Edits to a nanobody against a small secreted fungal protein

A glutamate on one strand of the target offered both its charged side chain and its backbone to the starting nanobody. The target was a small secreted protein from leotiomyceta, or possibly one domain of it.

Target sequence: MKFFLLVAAVAVPALAMPEAEGVSLNPRDKVKLNQYRTLDDCEHDRNILFHAAPVSGKCYELDGQTGAFFYNTGGYLRSHSFDDHGCGGTSHKLQRYTGRCVERGSQNSVKMW

Starting nanobody: QVQLVESGGGLVQAGGSLRLACIASGRTSSIPATAWFRQAPGKEREFVAAIRRSSGSTYYGESVKGRFTISRDNAKNTVYLQMNRLKPEDTAVYFCAAAVVGYAENTEEEDYDFWGQGTQVTVSS

Co-folded model of the target and the binder:
């Protein structure tokens, strides 16, 4: 009888967690929409006006003070910006990135899904 | 709704200079970034330089930094590429491109929505 068989708890927990590739806990991997007054503020992550973790399919308004926004799709969501409020009007496809600043231009709302 | 026409390409000896122009027409008031890309035979298209409309900020590919200068004349809806100290490896078709989304830097080919037909630059040794 081999009563010194491997401790089951050791094999299962260690295999499930550390082997998950040592995935970075970097905040840039999170879905995000942050608003800034200027592109320069966005690029330096300062003087943030608003922040959100976008819910899939929900429309987010760009505030009247917003001149730039940072978006993170996690690399897997689609993201569009829209000329009208409520995600209406002409849409502009945003590339799938793990974080990027965009000048507002004519845009008034953003959706990810 | 934006058309881009390049001009100024040609044959030049190594060490020489050329100035390319990209003339934009159509609905140009909403173009936050304009760039030059180039493609040599058998190679992928390569980022050369970009200029942001709002700030005038410029960005350059590593292989051209210090030799090329991008500039904009807003009154003429024209973006220029001044190419100095040209090398045989600068030989390529040069494309003008315009983006409708103003990403920071705008250095990726996928960032650009409108493309010109290209102009040939040939640098002989």
């Amino acid at each position: 009888m081999k009563f010194f068989l491997l401790v089951a708890a050791v094999a299962v927990p260690a295999l499930a967690m550390p082997e998950a590739e040592g995935v970075s806990l970097n905040p840039r991997d999170k879905v995000k929409l942050n608003q800034y007054r200027t592109l320069d503020d966005c690029e330096h992550d300062r003087n943030i006006l608003f922040h959100a973790a976008p819910v899939s399919g929900k429309c987010y308004e760009l505030d009247g003070q917003t001149g730039a926004f940072f978006y993170n799709t996690g690399g897997y969501l689609r993201s569009h910006s829209f000329d009208d409020h409520g995600c209406g009007g002409t849409s502009h496809k945003l590339q799938r990135y793990t974080g990027r600043c965009v000048e507002r231009g004519s845009q008034n709302s953003v959706k990810m899904w | 709704q934006v058309q881009l026409v390049e001009s100024g390409g040609g044959l030049v000896q190594a060490g020489g200079s050329l100035r390319l122009a990209c003339i934009a027409s159509g609905r140009t008031s909403s173009i936050p970034a304009t760039a030059w890309f180039r493609q040599a035979p058998g190679k992928e298209r390569e980022f050369v330089a970009a200029i942001r409309r709002s700030s005038g900020s410029t960005y350059y590919g590593e292989s051209v930094k210090g030799r090329f200068t991008i500039s904009r004349d807003n009154a003429k809806n024209t973006v220029y590429l001044q190419m100095n100290r040209l090398k045989p490896e600068d030989t390529a078709v040069y494309f003008c491109a315009a983006a409708v989304v103003g990403y920071a830097e705008n250095t990726e080919e996928e960032d650009y929505d409108f493309w010109g037909q290209g102009t040939q630059v040939t640098v002989s040794s």

All structures and outcomes here came from computational prediction, not measurement. Numbering runs sequentially along each chain, without an antibody scheme.

That glutamate, Glu103, met the binder's CDR2, while CDR3 ran alongside target Cys101 to Glu103 and reached the loop around Gln95. Each mutant was compared with the parent, the best design up to that point.

A104L, in CDR3, was predicted to impair binding. The binder's Ala104 had rested against Glu43 on a target helix and made a backbone hydrogen bond with Cys101. The leucine mutant could not be placed reliably, suggesting too little room for a branched side chain.

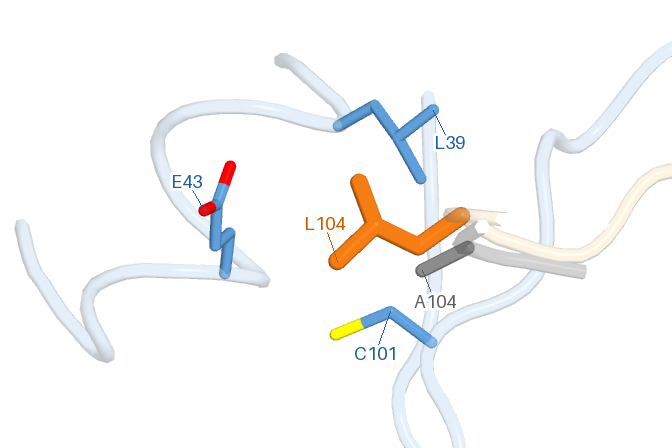
A104L near target Leu39, Glu43 and Cys101, with the old side chain gray, the new one orange and target residues blue. These views use one predicted model apiece and draw its polar contacts as dashes; the discussion ignores those that don't recur across predictions.

G102K was predicted to impair binding severely. This CDR3 glycine had been hydrogen bonded to target Glu103, backbone to backbone, and lysine left no dependable pose. Despite the acid nearby, the close approach probably depended on glycine's small size or conformational freedom.

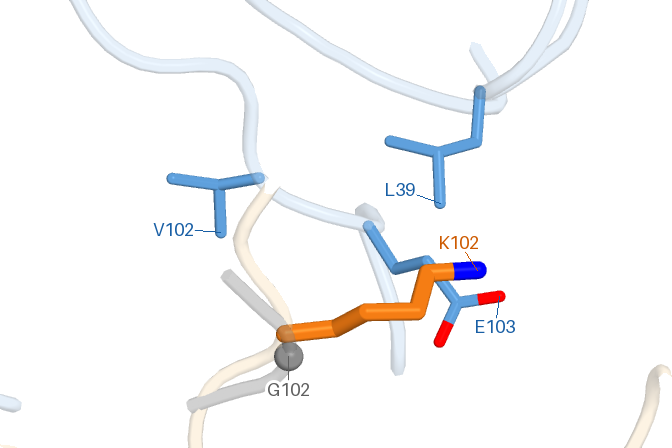
G102K overlaid on the parent's pose, near target Leu39, Val102 and Glu103.

T107V left predicted binding essentially unchanged. Neither threonine nor valine at this CDR3 position touched the target consistently, so the hydroxyl seemed dispensable. The binder's Ala104 gained packing against target Cys101, but the parent was kept.

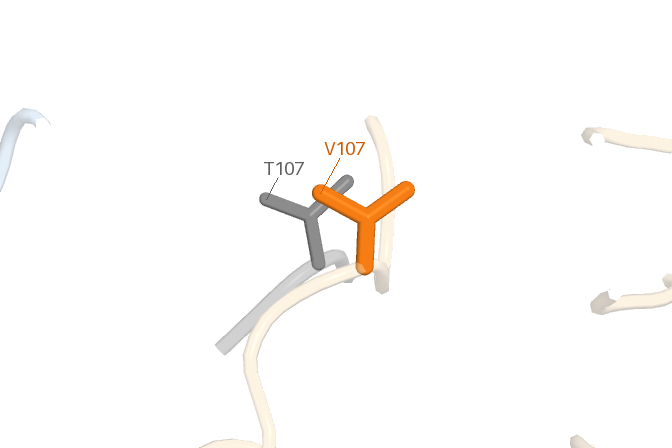
T107V, with no target residue close enough to be drawn.

For P32Y, in CDR1, the prediction was a large impairment. Proline had only grazed target Glu103, yet the tyrosine mutant had no trustworthy placement. The large ring may have crowded the interface, or the loop may have needed proline's rigidity.

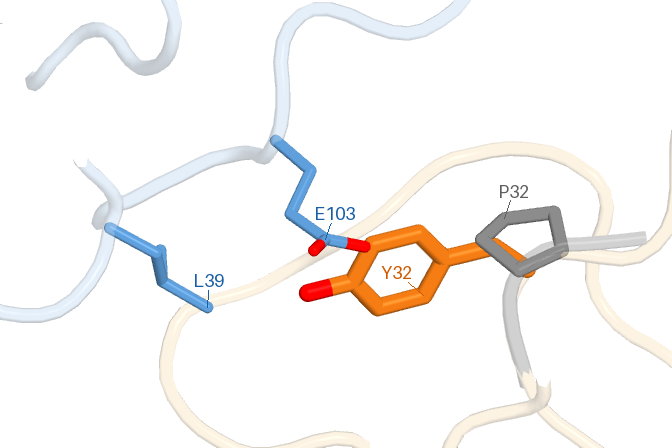
P32Y overlaid on the parent's pose, near target Leu39 and Glu103.

S54P was predicted to impair binding sharply. The CDR2 serine had hydrogen bonded to target Glu103, and with proline the complex became uncertain. Proline has neither a hydroxyl nor a backbone NH to donate, and it may also have distorted the loop.

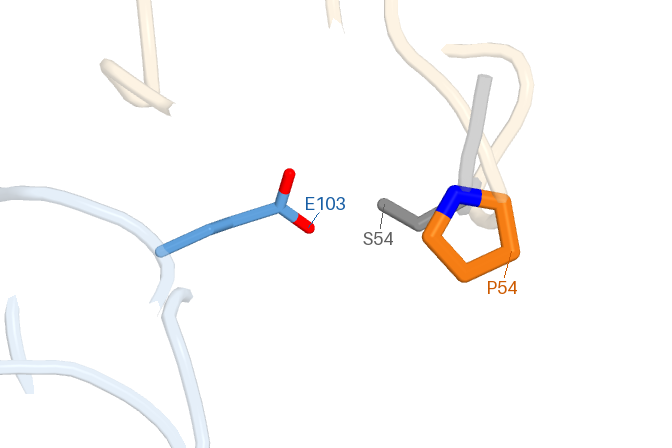
S54P overlaid on the parent's pose, beside target Glu103.

Y103E greatly impaired predicted binding. The binder's Tyr103, in CDR3, had packed against target Tyr71, Arg100 and Val102 and hydrogen bonded to the backbone of Gln95. Glutamate gave no reliable pose, plausibly because a charged, ringless side chain suited this partly hydrophobic surface poorly.

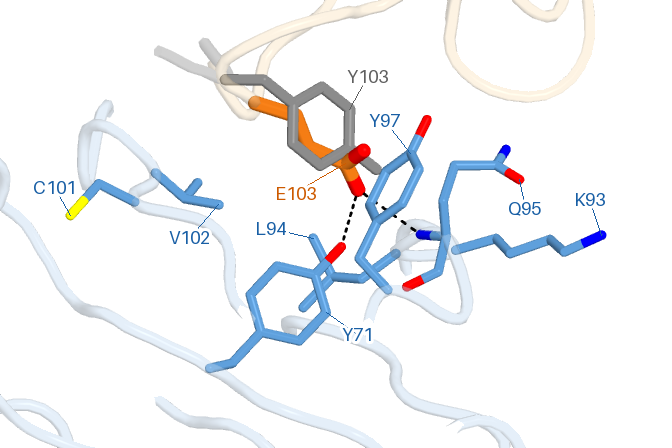
Y103E among target residues including Tyr71, Gln95, Tyr97 and Val102.

N106L was predicted to improve binding greatly. The CDR3 asparagine had brushed target Arg100, while leucine made no lasting contact. The binder's Ala104 gained packing on target Cys101, but that had also happened with T107V to no benefit, so the contacts did not explain the gain. This mutant became the parent.

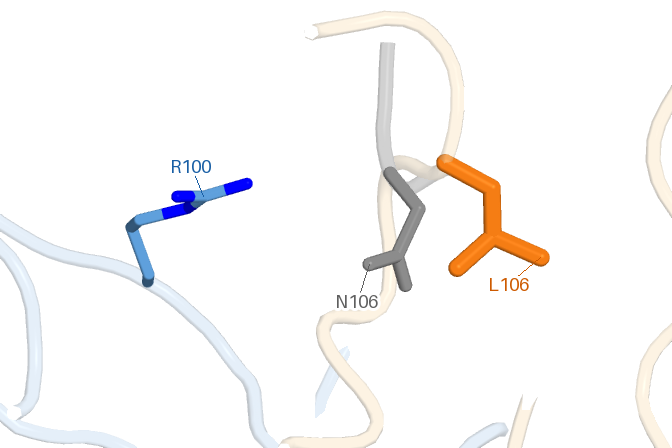
N106L near target Arg100.

With Y103F, binding was predicted to be heavily impaired. Phenylalanine still packed on target Tyr71 and Val102 but lost Arg100 and the hydrogen bond to Gln95. The pose shifted, and the binder's Ala104 lost its contacts with target Glu43 and Cys101. Binder Arg27 formed a salt bridge with target Asp83, and binder Pro32 settled against target Glu103 and Gly105, without compensating. The tyrosine hydroxyl apparently helped hold CDR3 in position.

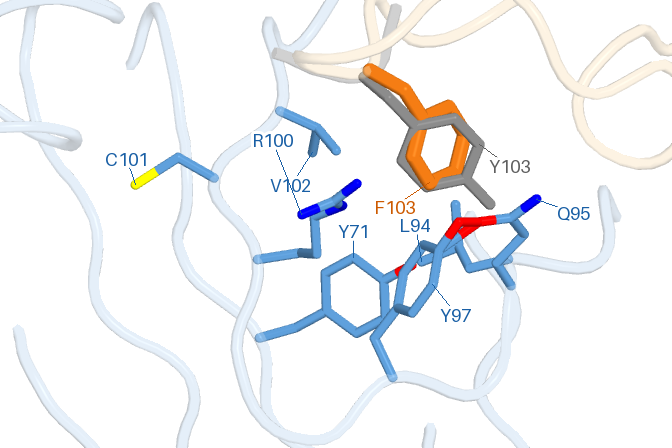
Y103F among target residues including Tyr71, Gln95, Arg100 and Val102.

E105R was predicted to improve binding. The CDR3 glutamate had made only marginal contact with target Arg100, and arginine put a like charge near it, which would normally be unfavorable. However, the binder's Tyr103 and Asp111 both gained packing on target Tyr97, and Asp111 also hydrogen bonded to it, so the benefit may have been indirect. The new parent carried E105R alongside N106L.

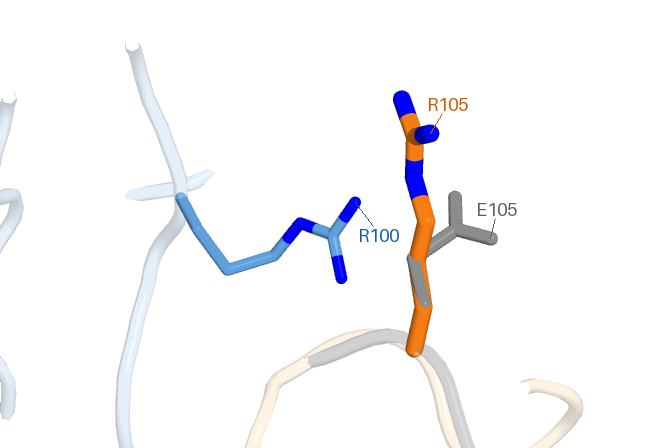
E105R beside target Arg100.

A large impairment of binding was predicted for R105Y. Tyrosine removed the like-charge pairing and hydrogen bonded through its backbone to target Arg100, while the binder's Ala104 lost a contact with target Leu39. The ring may have unsettled the loop, though these contacts hardly accounted for so large an effect.

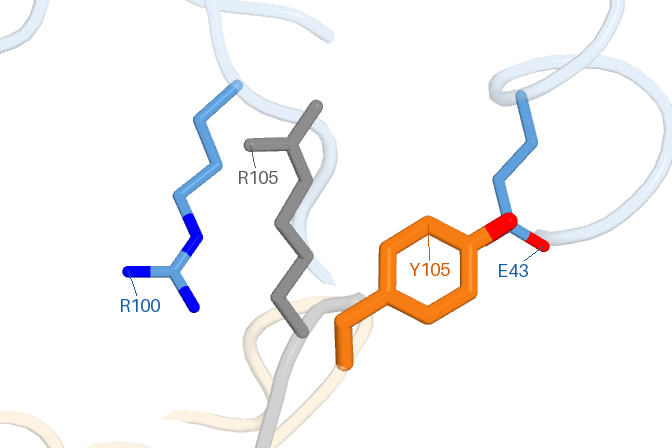
R105Y near target Glu43 and Arg100.

R52N, in CDR2, was predicted to impair binding badly. Arginine had packed on target Leu39 and Glu103 and formed a salt bridge with the latter. Asparagine, shorter and neutral, could not make that bridge, which probably explained why no convincing pose emerged.

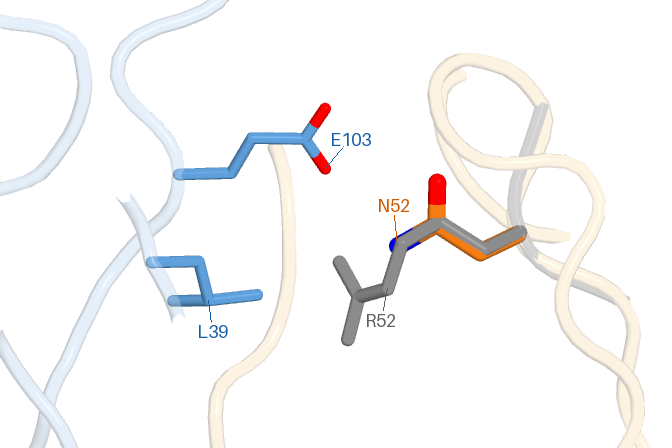
R52N overlaid on the parent's pose, near target Leu39 and Glu103.

R52Y also impaired predicted binding by a wide margin. Tyrosine could in principle have packed on target Leu39 and donated a hydrogen bond to Glu103, but the mutant's placement was unreliable. Bulk and a hydroxyl did not seem to replace arginine's flexible chain and charge.

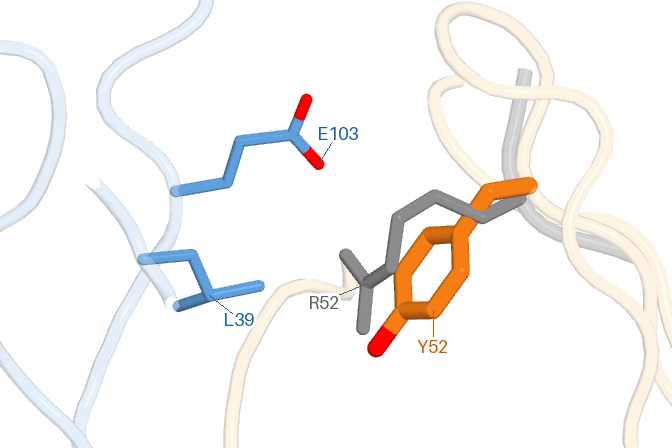
R52Y overlaid on the parent's pose, near target Leu39 and Glu103.

S54A was predicted to impair binding. Alanine lost the hydrogen bond to target Glu103 and scarcely reached it. In CDR3, Val101 gained packing on target Val102, the Ala104 backbone bonded to target Arg100, and Arg105 formed a salt bridge with target Glu43. Meanwhile, binder Ala104 lost target Leu39, and binder Asp111 lost target Tyr97. Together with S54P, this suggested that the serine hydroxyl itself was useful.

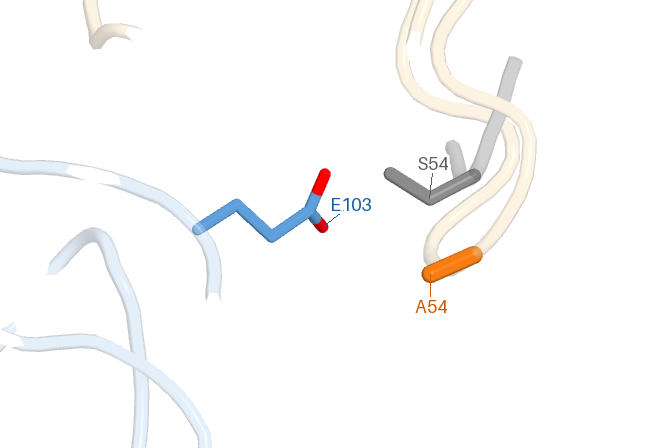
S54A beside target Glu103.

D111W, in CDR3, was predicted to impair binding substantially. Aspartate had made a salt bridge with target Arg100 and had packed against and hydrogen bonded to Tyr97. Tryptophan lay against Gln95 and Arg100 instead, and the binder's Tyr103 also lost Tyr97. Added surface seemed a poor exchange for those polar bonds.

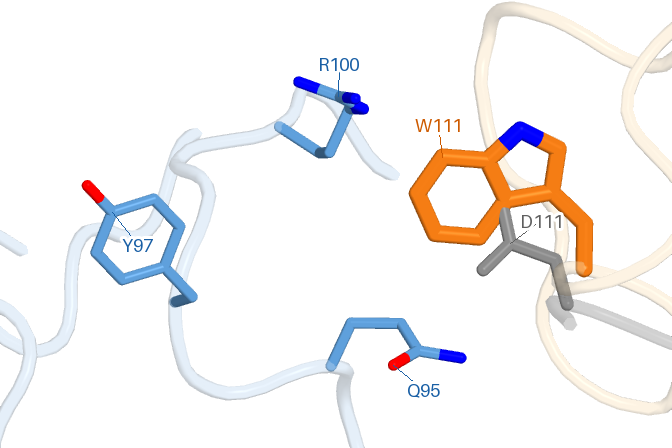
D111W among target Gln95, Tyr97 and Arg100.

Predicted binding was severely impaired by Y103S. In this parent, the binder's tyrosine had packed on target Tyr71, Gln95, Tyr97, Arg100 and Val102 and bonded to the Gln95 backbone. Serine kept a hydroxyl but lacked the reach and the ring, and gave no credible pose. With the glutamate and phenylalanine results, this implied a need for both ring and hydroxyl.

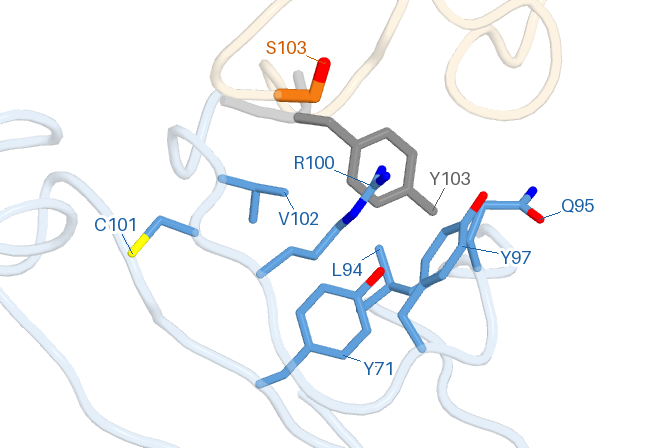
Y103S among target residues including Tyr71, Gln95, Tyr97 and Arg100.

R52T was predicted to impair binding strongly. The complex was again uncertain, with short, uncharged threonine unlikely to reproduce arginine's contacts with target Leu39 and Glu103. As with asparagine and tyrosine, losing the salt bridge was a plausible cause.

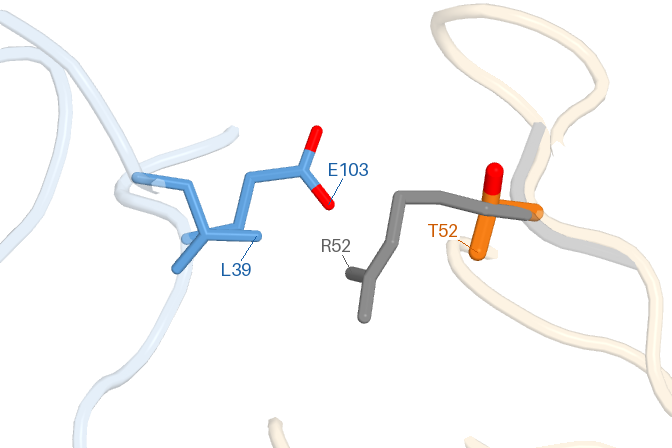
R52T overlaid on the parent's pose, near target Leu39 and Glu103.

R105K was predicted to impair binding. Where arginine had sat near target Arg100, lysine kept the charge but made no consistent contact, and the binder's Tyr103 and Asp111 lost their hold on target Tyr97. Positive charge alone therefore seemed insufficient, although the link between arginine and those contacts remained unclear.

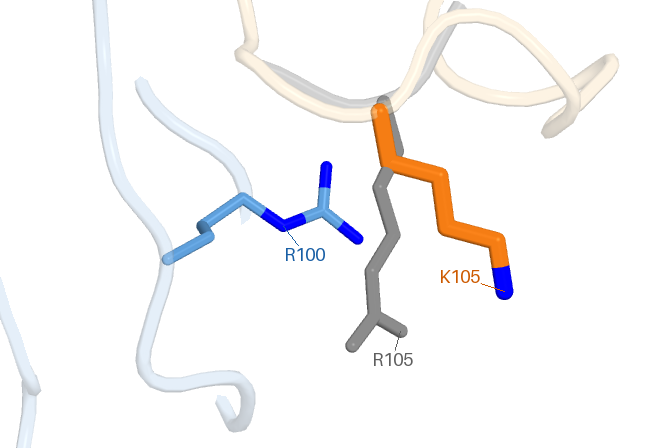
R105K near target Arg100.

The best design overall carried N106L and E105R. It had a confidently modelled interface and was predicted to bind far better than the starting nanobody.

Final nanobody: QVQLVESGGGLVQAGGSLRLACIASGRTSSIPATAWFRQAPGKEREFVAAIRRSSGSTYYGESVKGRFTISRDNAKNTVYLQMNRLKPEDTAVYFCAAAVVGYARLTEEEDYDFWGQGTQVTVSS

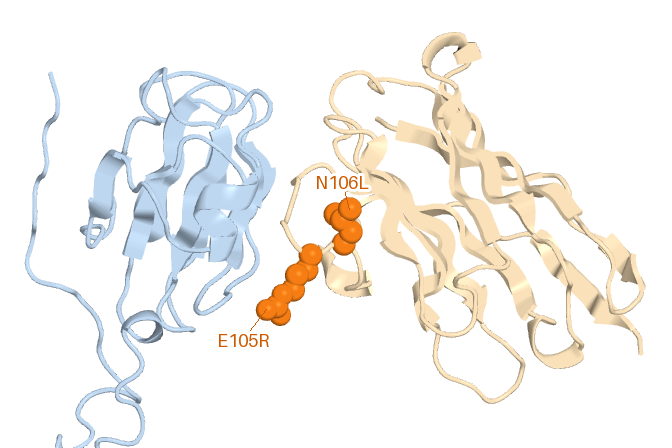
The final complex, with the target pale blue, the binder pale orange and the side chains that differ from the start as orange spheres.

For this target, the predictions favored binder Arg52 against target Leu39 and Glu103, with a small hydrogen-bond donor, Ser54, also serving that glutamate. They favored the compact binder residues Gly102 and Ala104, whose backbones paired with target Glu103 and Cys101. Between them, binder Tyr103 supplied a ring for the surface around target Tyr71 and Val102 and a hydroxyl for the Gln95 backbone, while the acidic binder Asp111 engaged target Arg100 and Tyr97. Binder Val101 and Glu110 contacted target Leu94 and Gln95 but were not tested.

At the edge of the interface, the predictions preferred arginine at binder position 105 and leucine at 106, for reasons that direct contacts did not settle, and accepted valine at 107. They argued against larger side chains at binder positions 32, 102 and 104, against proline at 54, against dropping either the ring or the hydroxyl at 103, and against trading the charges at 52 and 111 for neutral side chains.